A minibinder against an LprI-domain protein from Rokubacteria

The target was a lysozyme inhibitor LprI N-terminal domain-containing protein from unclassified Candidatus Rokubacteria, possibly one domain of a longer chain. The site was a mostly helical face, with small and nonpolar side chains along one helix, charged residues beside them and loops at one end.

Target sequence: MNTPGMTLVVLGLTAFCNSGASDGRLTSAQPGPITCALDPGGVRYQRPCEAQFASSAANIKAKASVLQKVGVELGLSRDKIAEVADKTLNSVAWLRDLCADWNACAISQDAYQERKTRLVAIEDNFYSLARQAEKLRQAGTTKSVSDPAVRDLEARFAVHVAEASRLAPGR

The starting binder had 85 residues: SKELVRQMKAALLEALEDILEIAEEMGLDPIANKVKELMEALEKAKTAEDVMEVSDKFDELLNFLIDGDYENVDKEFNVDLDFDN

In silico complex, binder last:
Amino acid sequence: MNTPGMTLVVLGLTAFCNSGASDGRLTSAQPGPITCALDPGGVRYQRPCEAQFASSAANIKAKASVLQKVGVELGLSRDKIAEVADKTLNSVAWLRDLCADWNACAISQDAYQERKTRLVAIEDNFYSLARQAEKLRQAGTTKSVSDPAVRDLEARFAVHVAEASRLAPGR
Amino acid sequence: SKELVRQMKAALLEALEDILEIAEEMGLDPIANKVKELMEALEKAKTAEDVMEVSDKFDELLNFLIDGDYENVDKEFNVDLDFDN
């Protein structure tokens, strides 16, 4: 006898045993928790630190390319724009480091959230700088731009660099 | 100019393609599906403003990755961009 019930049971067990393989389904592939005494209940769910870093870095680089092209049309310094982008990428790298601390149970939830909030704010501010530059470009019909508005954007670049630099570890 | 918009779209498309590859390798279907929607919206973008709207939505999606909140992407994140087509 080769009943369908025997076959189904074997297939079900096989599928269950293989559910942890990277088969491409989110609902079946969530990373397992780790023991973490810093969290309520003693467990912590891991995060994909390298995917997170790659995602953020790619987006920052794309926006930095946009900012370079737009900023040159406004007469902004290429070196200053590059510095703003570089300091923003540093904060993304520190977010990856923070994520690693989370996965290692090396940081409490409150401390993690506090530092994440500050580092994410650097990314958000960079996006705001890129948006401001594009608005200024769109306002100029003769390629001349208002000196006060461009100067304000340059001042925001300097503040951004200083704020991003203050978040460096061990400072 | 039309050249600026083309360059903006190319840079953002490269970033979207990188994230799609990562999401597919990791089996993060909710993320991958939303990235595909953003890529479709980007194809329809005609102005620098359109591209920046796609970029802003992409930023929102990346926050779900940072927070590890994959279960809520379908419920809380909508691309819903309509460029005067």

It lay against the site with its first and third helices. All structures and binding effects here were computed, and none was tested experimentally. Each step was compared with the reference, the best design up to that point.

The first step changed serine 55 to asparagine in the binder's third helix, where the serine hydrogen-bonded to the target's Lys63. The resulting binder was predicted to grip less firmly than the reference and was dropped. No reliable pose emerged; possibly the larger amide did not fit where the hydroxyl had.

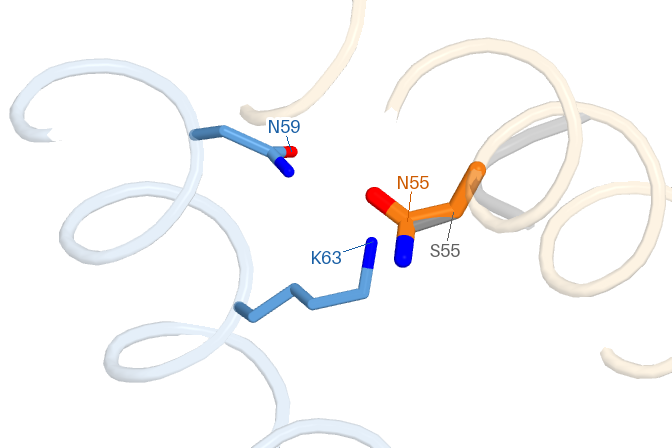
Serine 55 to asparagine on the earlier pose, near the target's Asn59 and Lys63, with the old side chain gray, the new one orange and target residues blue. Only one of the repeated predictions is pictured each time, with dashes for its possible hydrogen bonds; the discussion ignores those that don't recur across predictions.

Next came isoleucine 66 to methionine, late in the third helix, where the isoleucine rested on the target's Gln52. This design was predicted to bind far better and became the reference. The pose shifted: Met66 packed against the target's Lys116 and made backbone hydrogen bonds to its Arg47 and Tyr112, while the binder's Glu49 gained a hydrogen bond to the target's Gln138. The longer, unbranched side chain probably let the helix seat more favorably.

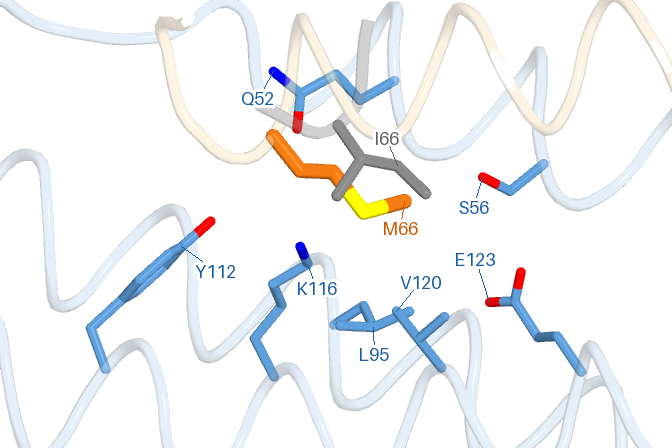
Isoleucine 66 to methionine among the target's Gln52, Leu95, Tyr112 and Lys116.

The third step combined isoleucine 19 to phenylalanine, isoleucine 22 to threonine and aspartate 67 to leucine. The first-helix isoleucines covered the target's Ala51, Ser55 and Pro48; the aspartate bonded to its Arg47 and Gln113 and formed a salt bridge with its Lys116. Binding was expected to be far poorer, and the set was discarded. The complex could not be modeled confidently. Losing the salt bridge was one plausible cause, altered packing another.

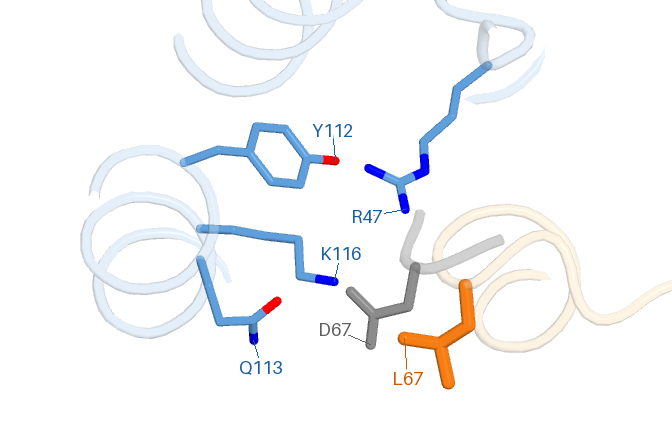
Aspartate 67 to leucine beside the target's Arg47, Gln113 and Lys116.

Serine 55 to arginine was then paired with asparagine 63 to valine. The serine now hydrogen-bonded to the target's Asn59 and Lys63, while the asparagine grazed its Lys116 and Val120. Against the reference, predicted binding was far weaker, and neither mutation was kept. There was no dependable pose, though a bulky cation beside the target's lysine seemed a likely liability.

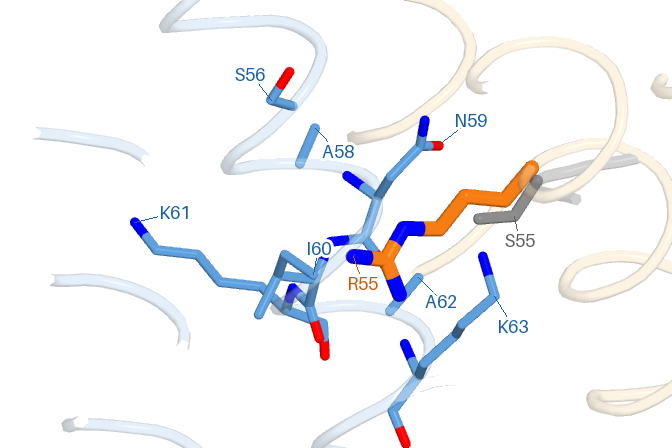
Serine 55 to arginine on the earlier pose, near the target's Asn59 and Lys63.

The fifth step made leucine 12 to valine, alanine 15 to leucine and aspartate 67 to proline. The first two sat on the target's Asn59 and Ser55, respectively, and the aspartate held its Arg47, Gln113 and Lys116. The model suggested greatly hindered recognition, so the reference stayed. No convincing complex formed. Proline would remove the charge and constrain the backbone, but the first-helix mutations could also have contributed.

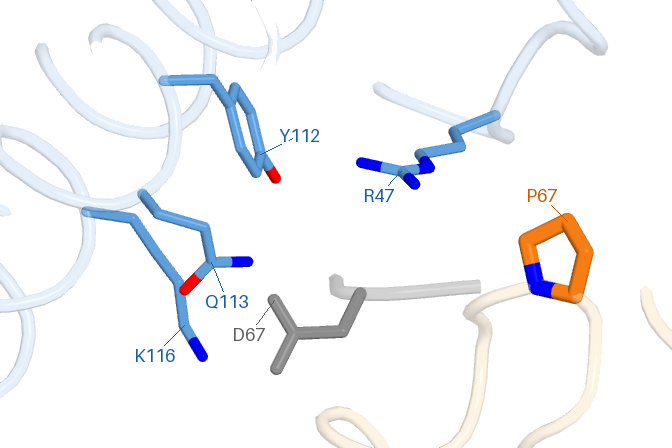
Aspartate 67 to proline on the earlier pose, by the target's Arg47, Gln113 and Lys116.

Leucine 12 to phenylalanine came with methionine 66 to phenylalanine, replacing residues that lay against the target's Asn59 and Lys116. The modeled grip was about as firm as before, and the pair was not adopted. In a shifted pose, Phe12 met the target's Ala62, Lys63 and Val66. Phe66 packed on its Gln52, Leu95 and Glu123, trading the earlier backbone bonds for one to that glutamine. New contacts apparently balanced those lost.

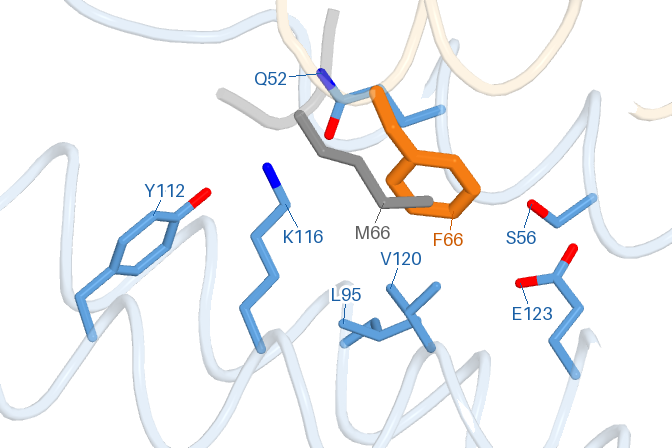
Methionine 66 to phenylalanine among the target's Gln52, Leu95, Lys116 and Glu123.

The seventh step was methionine 52 to glutamine, at a third-helix position touching the target's Val66. The variant was predicted to bind far worse and was set aside. It had no trustworthy pose. Since the two side chains are similar in length, the loss of nonpolar character was the likely problem.

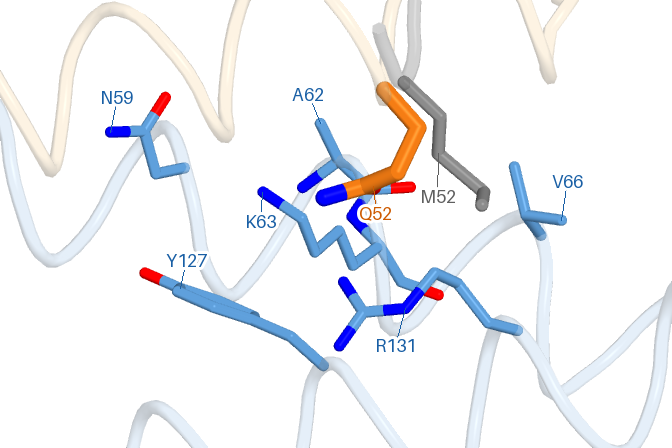
Methionine 52 to glutamine on the earlier pose, near the target's Lys63, Val66 and Arg131.

Methionine 8 to lysine changed a first-helix residue lying across the target's Ala62 and Val66. Binding was expected to be far poorer, so the methionine stayed. The model found no secure placement, consistent with the cost of burying a charge against a nonpolar patch.

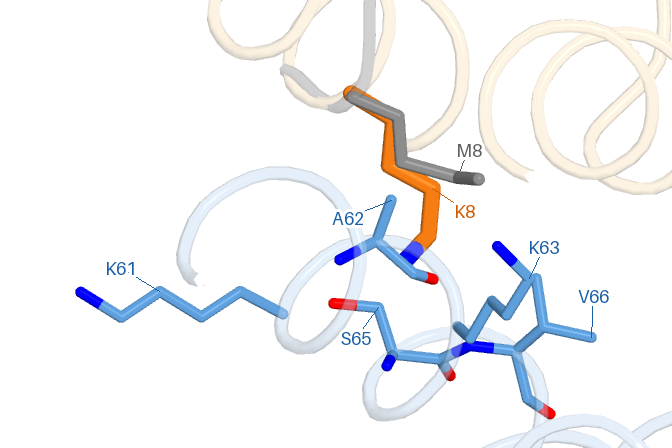
Methionine 8 to lysine on the earlier pose, facing the target's Ala62 and Val66.

The ninth step made alanine 11 to isoleucine and isoleucine 22 to methionine, both in the first helix. The alanine scarcely reached the target's Ala58, and the isoleucine rested on its Pro48. Predicted binding was stronger than the reference's, and both were carried forward. Ile11 now packed on that alanine, and Met22 spanned the target's Pro48 and Ala51. Extra nonpolar reach probably suited these small partners, though the two contributions were not separated.

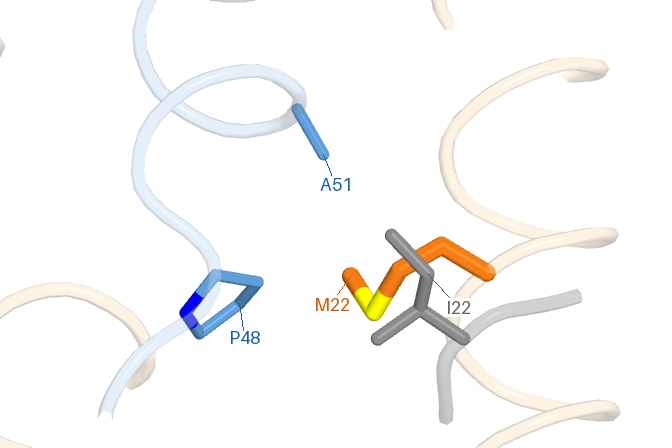
Isoleucine 22 to methionine beside the target's Pro48 and Ala51.

Glutamine 7 to glutamate altered a first-helix residue with no persistent target contact in this reference. The model suggested essentially unchanged recognition, and the mutation was not kept. The glutamate found no lasting partner either, which probably explained the indifference.

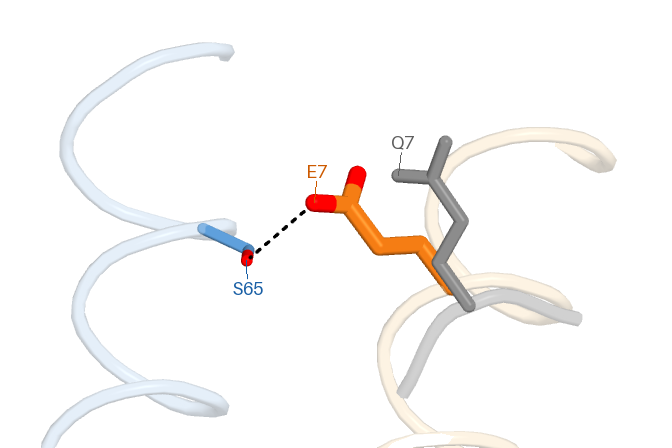
Glutamine 7 to glutamate near the target's Ser65.

Methionine 22 to tryptophan returned to the position over the target's Pro48 and Ala51. The binder was predicted to hold about as firmly, and methionine was retained. Tryptophan covered the same residues, while the binder's Met26 lost contact with the proline. The ring evidently fitted but offered no net gain.

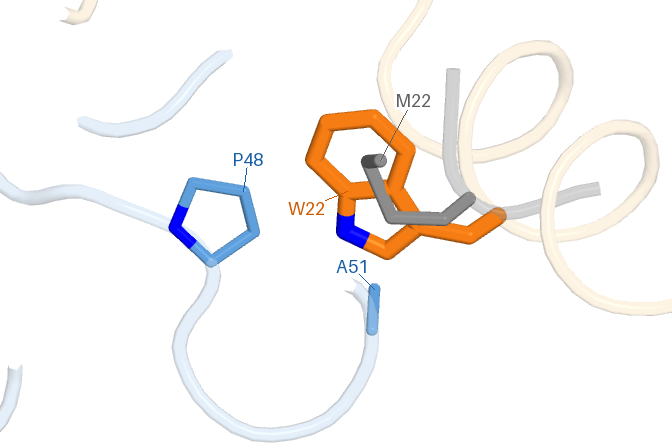
Methionine 22 to tryptophan against the target's Pro48 and Ala51.

The twelfth step combined isoleucine 11 to alanine with methionine 66 to isoleucine. Ile11 touched the target's Ala58; Met66 by now contacted its Gln52, Leu95, Lys116 and Val120, with backbone bonds to its Arg47 and Tyr112. This design was predicted to bind far worse and was discarded. The pose moved, Ala11 only brushed the target's Ala62, and Ile66 kept just the glutamine and lysine contacts. Reduced reach at either position could have been responsible.

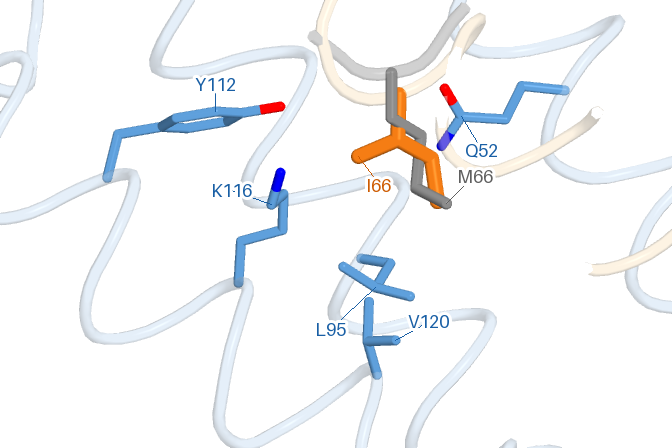
Methionine 66 to isoleucine among the target's Gln52, Leu95, Tyr112, Lys116 and Val120.

Aspartate 56 to alanine replaced a third-helix residue salt-bridged to the target's Lys63 and Arg131. Binding was expected to be poorer, and the aspartate stayed. Alanine made no lasting contact. The binder's Asp59 took up a salt bridge with the lysine but lost its hydrogen bond to the target's Tyr127, apparently an incomplete compensation.

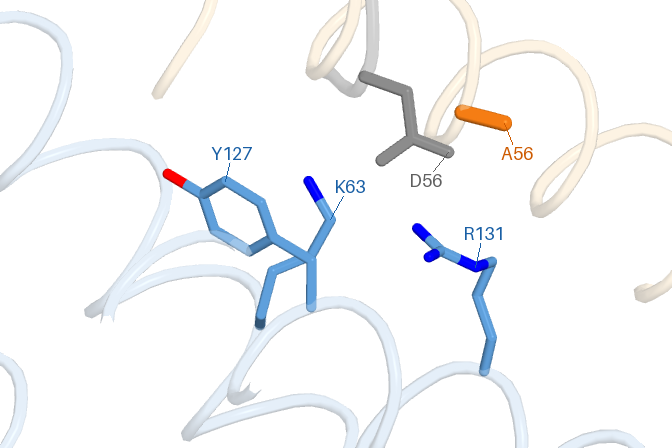
Aspartate 56 to alanine near the target's Lys63, Tyr127 and Arg131.

Alanine 48 to arginine, aspartate 59 to glutamate and tyrosine 70 to phenylalanine came together. The alanine grazed the target's Val66, and the fourth-helix tyrosine its Gln46 and Pro48; the aspartate hydrogen-bonded to the target's Tyr127, close to its Glu123 and Asp124. Predicted binding was far weaker than the reference's, and all were dropped. No reliable pose was available to assign blame, although a longer acid might have aggravated repulsion from the nearby carboxylates.

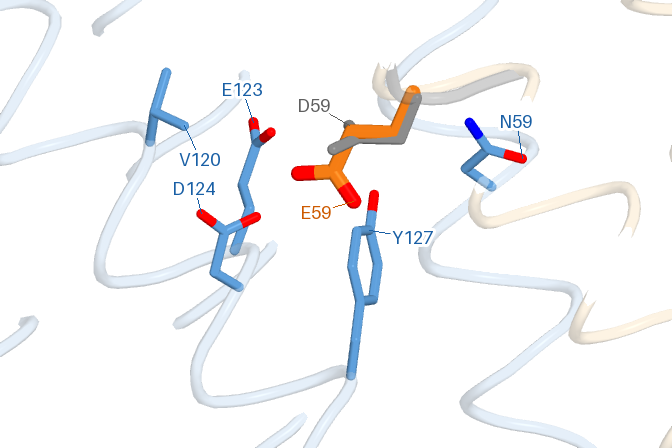
Aspartate 59 to glutamate on the earlier pose, by the target's Glu123, Asp124 and Tyr127.

The fifteenth step paired isoleucine 11 to aspartate with serine 55 to alanine, at residues that packed on the target's Ala58 and bonded to its Asn59 and Lys63, respectively. The model suggested severely impaired recognition, and neither was retained. The placement was uncertain. A charge against a methyl group and a missing hydroxyl were both plausible causes.

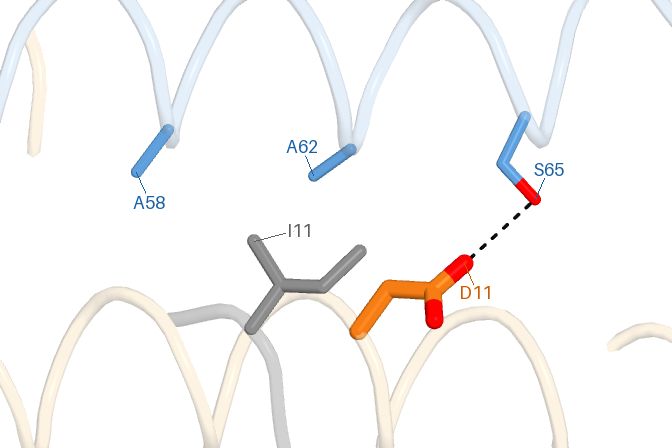
Isoleucine 11 to aspartate near the target's Ala58, Ala62 and Ser65.

Next were methionine 26 to arginine, glutamate 53 to aspartate and asparagine 63 to glutamine. The first-helix methionine lay on the target's loop residues Gln30, Pro31 and Pro48. In the third helix, the glutamate had no regular partner and the asparagine just reached the target's Val120. The resulting binder was predicted to grip more firmly and became the reference. Arg26 still packed on both prolines, Asp53 formed a salt bridge with the target's Arg131, and Gln63 settled on the valine. The new bridge and packing may both have helped, but neither was isolated.

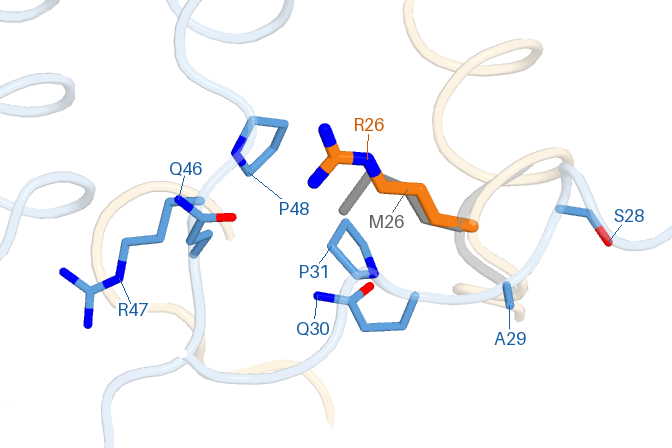
Methionine 26 to arginine beside the target's Gln30, Pro31 and Pro48.

Glutamate 25 to glutamine, leucine 65 to glycine and aspartate 67 to valine followed. The glutamate skimmed the target's Ala29, the leucine packed on and backbone-bonded to its Gln52, and the aspartate engaged its Arg47, Gln113 and Lys116. This variant was predicted to bind far worse and was dropped. The pose shifted, all the new residues made only glancing contact, and the binder's Met22 and Arg26 left the target's Pro48. Stripping packing and charge from the third helix's end probably loosened the whole region.

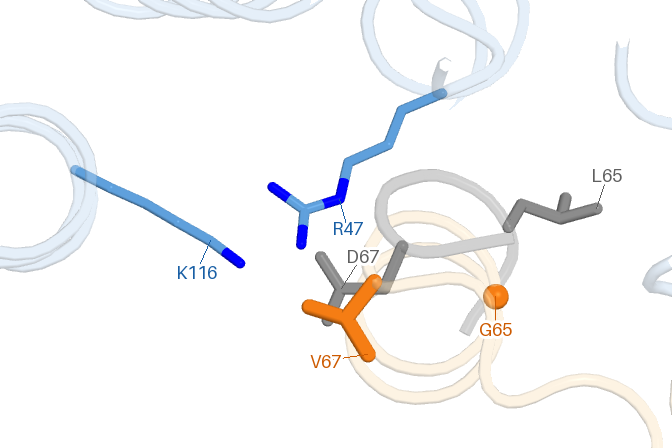
Aspartate 67 to valine and leucine 65 to glycine near the target's Arg47 and Lys116, with the old binder laid onto the new pose.

Arginine 26 to methionine was combined with methionine 66 to isoleucine. The arginine lay on the target's Pro31 and Pro48; the methionine packed on its Lys116 and backbone-bonded to its Arg47 and Tyr112. Binding was expected to be poorer, so the reference stood. Met26 made no sustained contact, whereas Ile66 kept those interactions and added the target's Gln52. The lost loop packing may have mattered; the contacts did not explain any penalty from isoleucine.

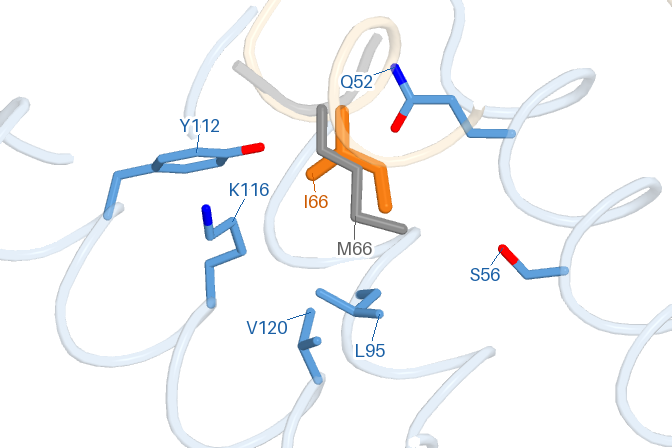
Methionine 66 to isoleucine among the target's Gln52, Tyr112 and Lys116.

The best design overall came from the sixteenth step: SKELVRQMKAILLEALEDILEMAEERGLDPIANKVKELMEALEKAKTAEDVMDVSDKFDELLQFLMDGDYENVDKEFNVDLDFDN

It carried Ile11, Met22, Arg26, Asp53, Gln63 and Met66, had a confidently modeled interface and was predicted to bind far better than the start.

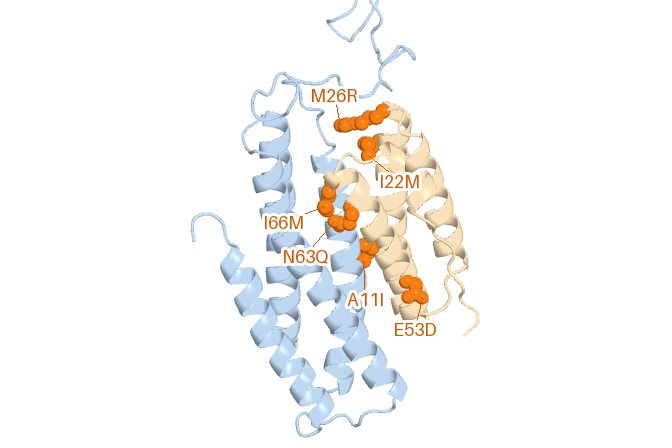
The final complex, with the target pale blue, the binder pale orange and side chains that differ from the start as orange spheres.

Taken together, the predictions favored nonpolar binder side chains at 8, 11 and 52, over the target's Ala58, Ala62 and Val66, and long ones at 22 and 26 against its prolines. They favored methionine over isoleucine at binder position 66 and a small hydroxyl at 55. Aspartate was preferred at 56, facing the target's Lys63 and Arg131; aspartates at 53 and 67, facing its Arg131 and Lys116, and glutamine at 63 were supported only by combined mutations. The changes to avoid were a charge at binder position 8, a polar residue at 52, enlarging Ser55 and removing the acid at 56 or, less certainly, at 67. Aromatic bulk at 22, or at 12 and 66 together, was tolerated but brought no predicted gain.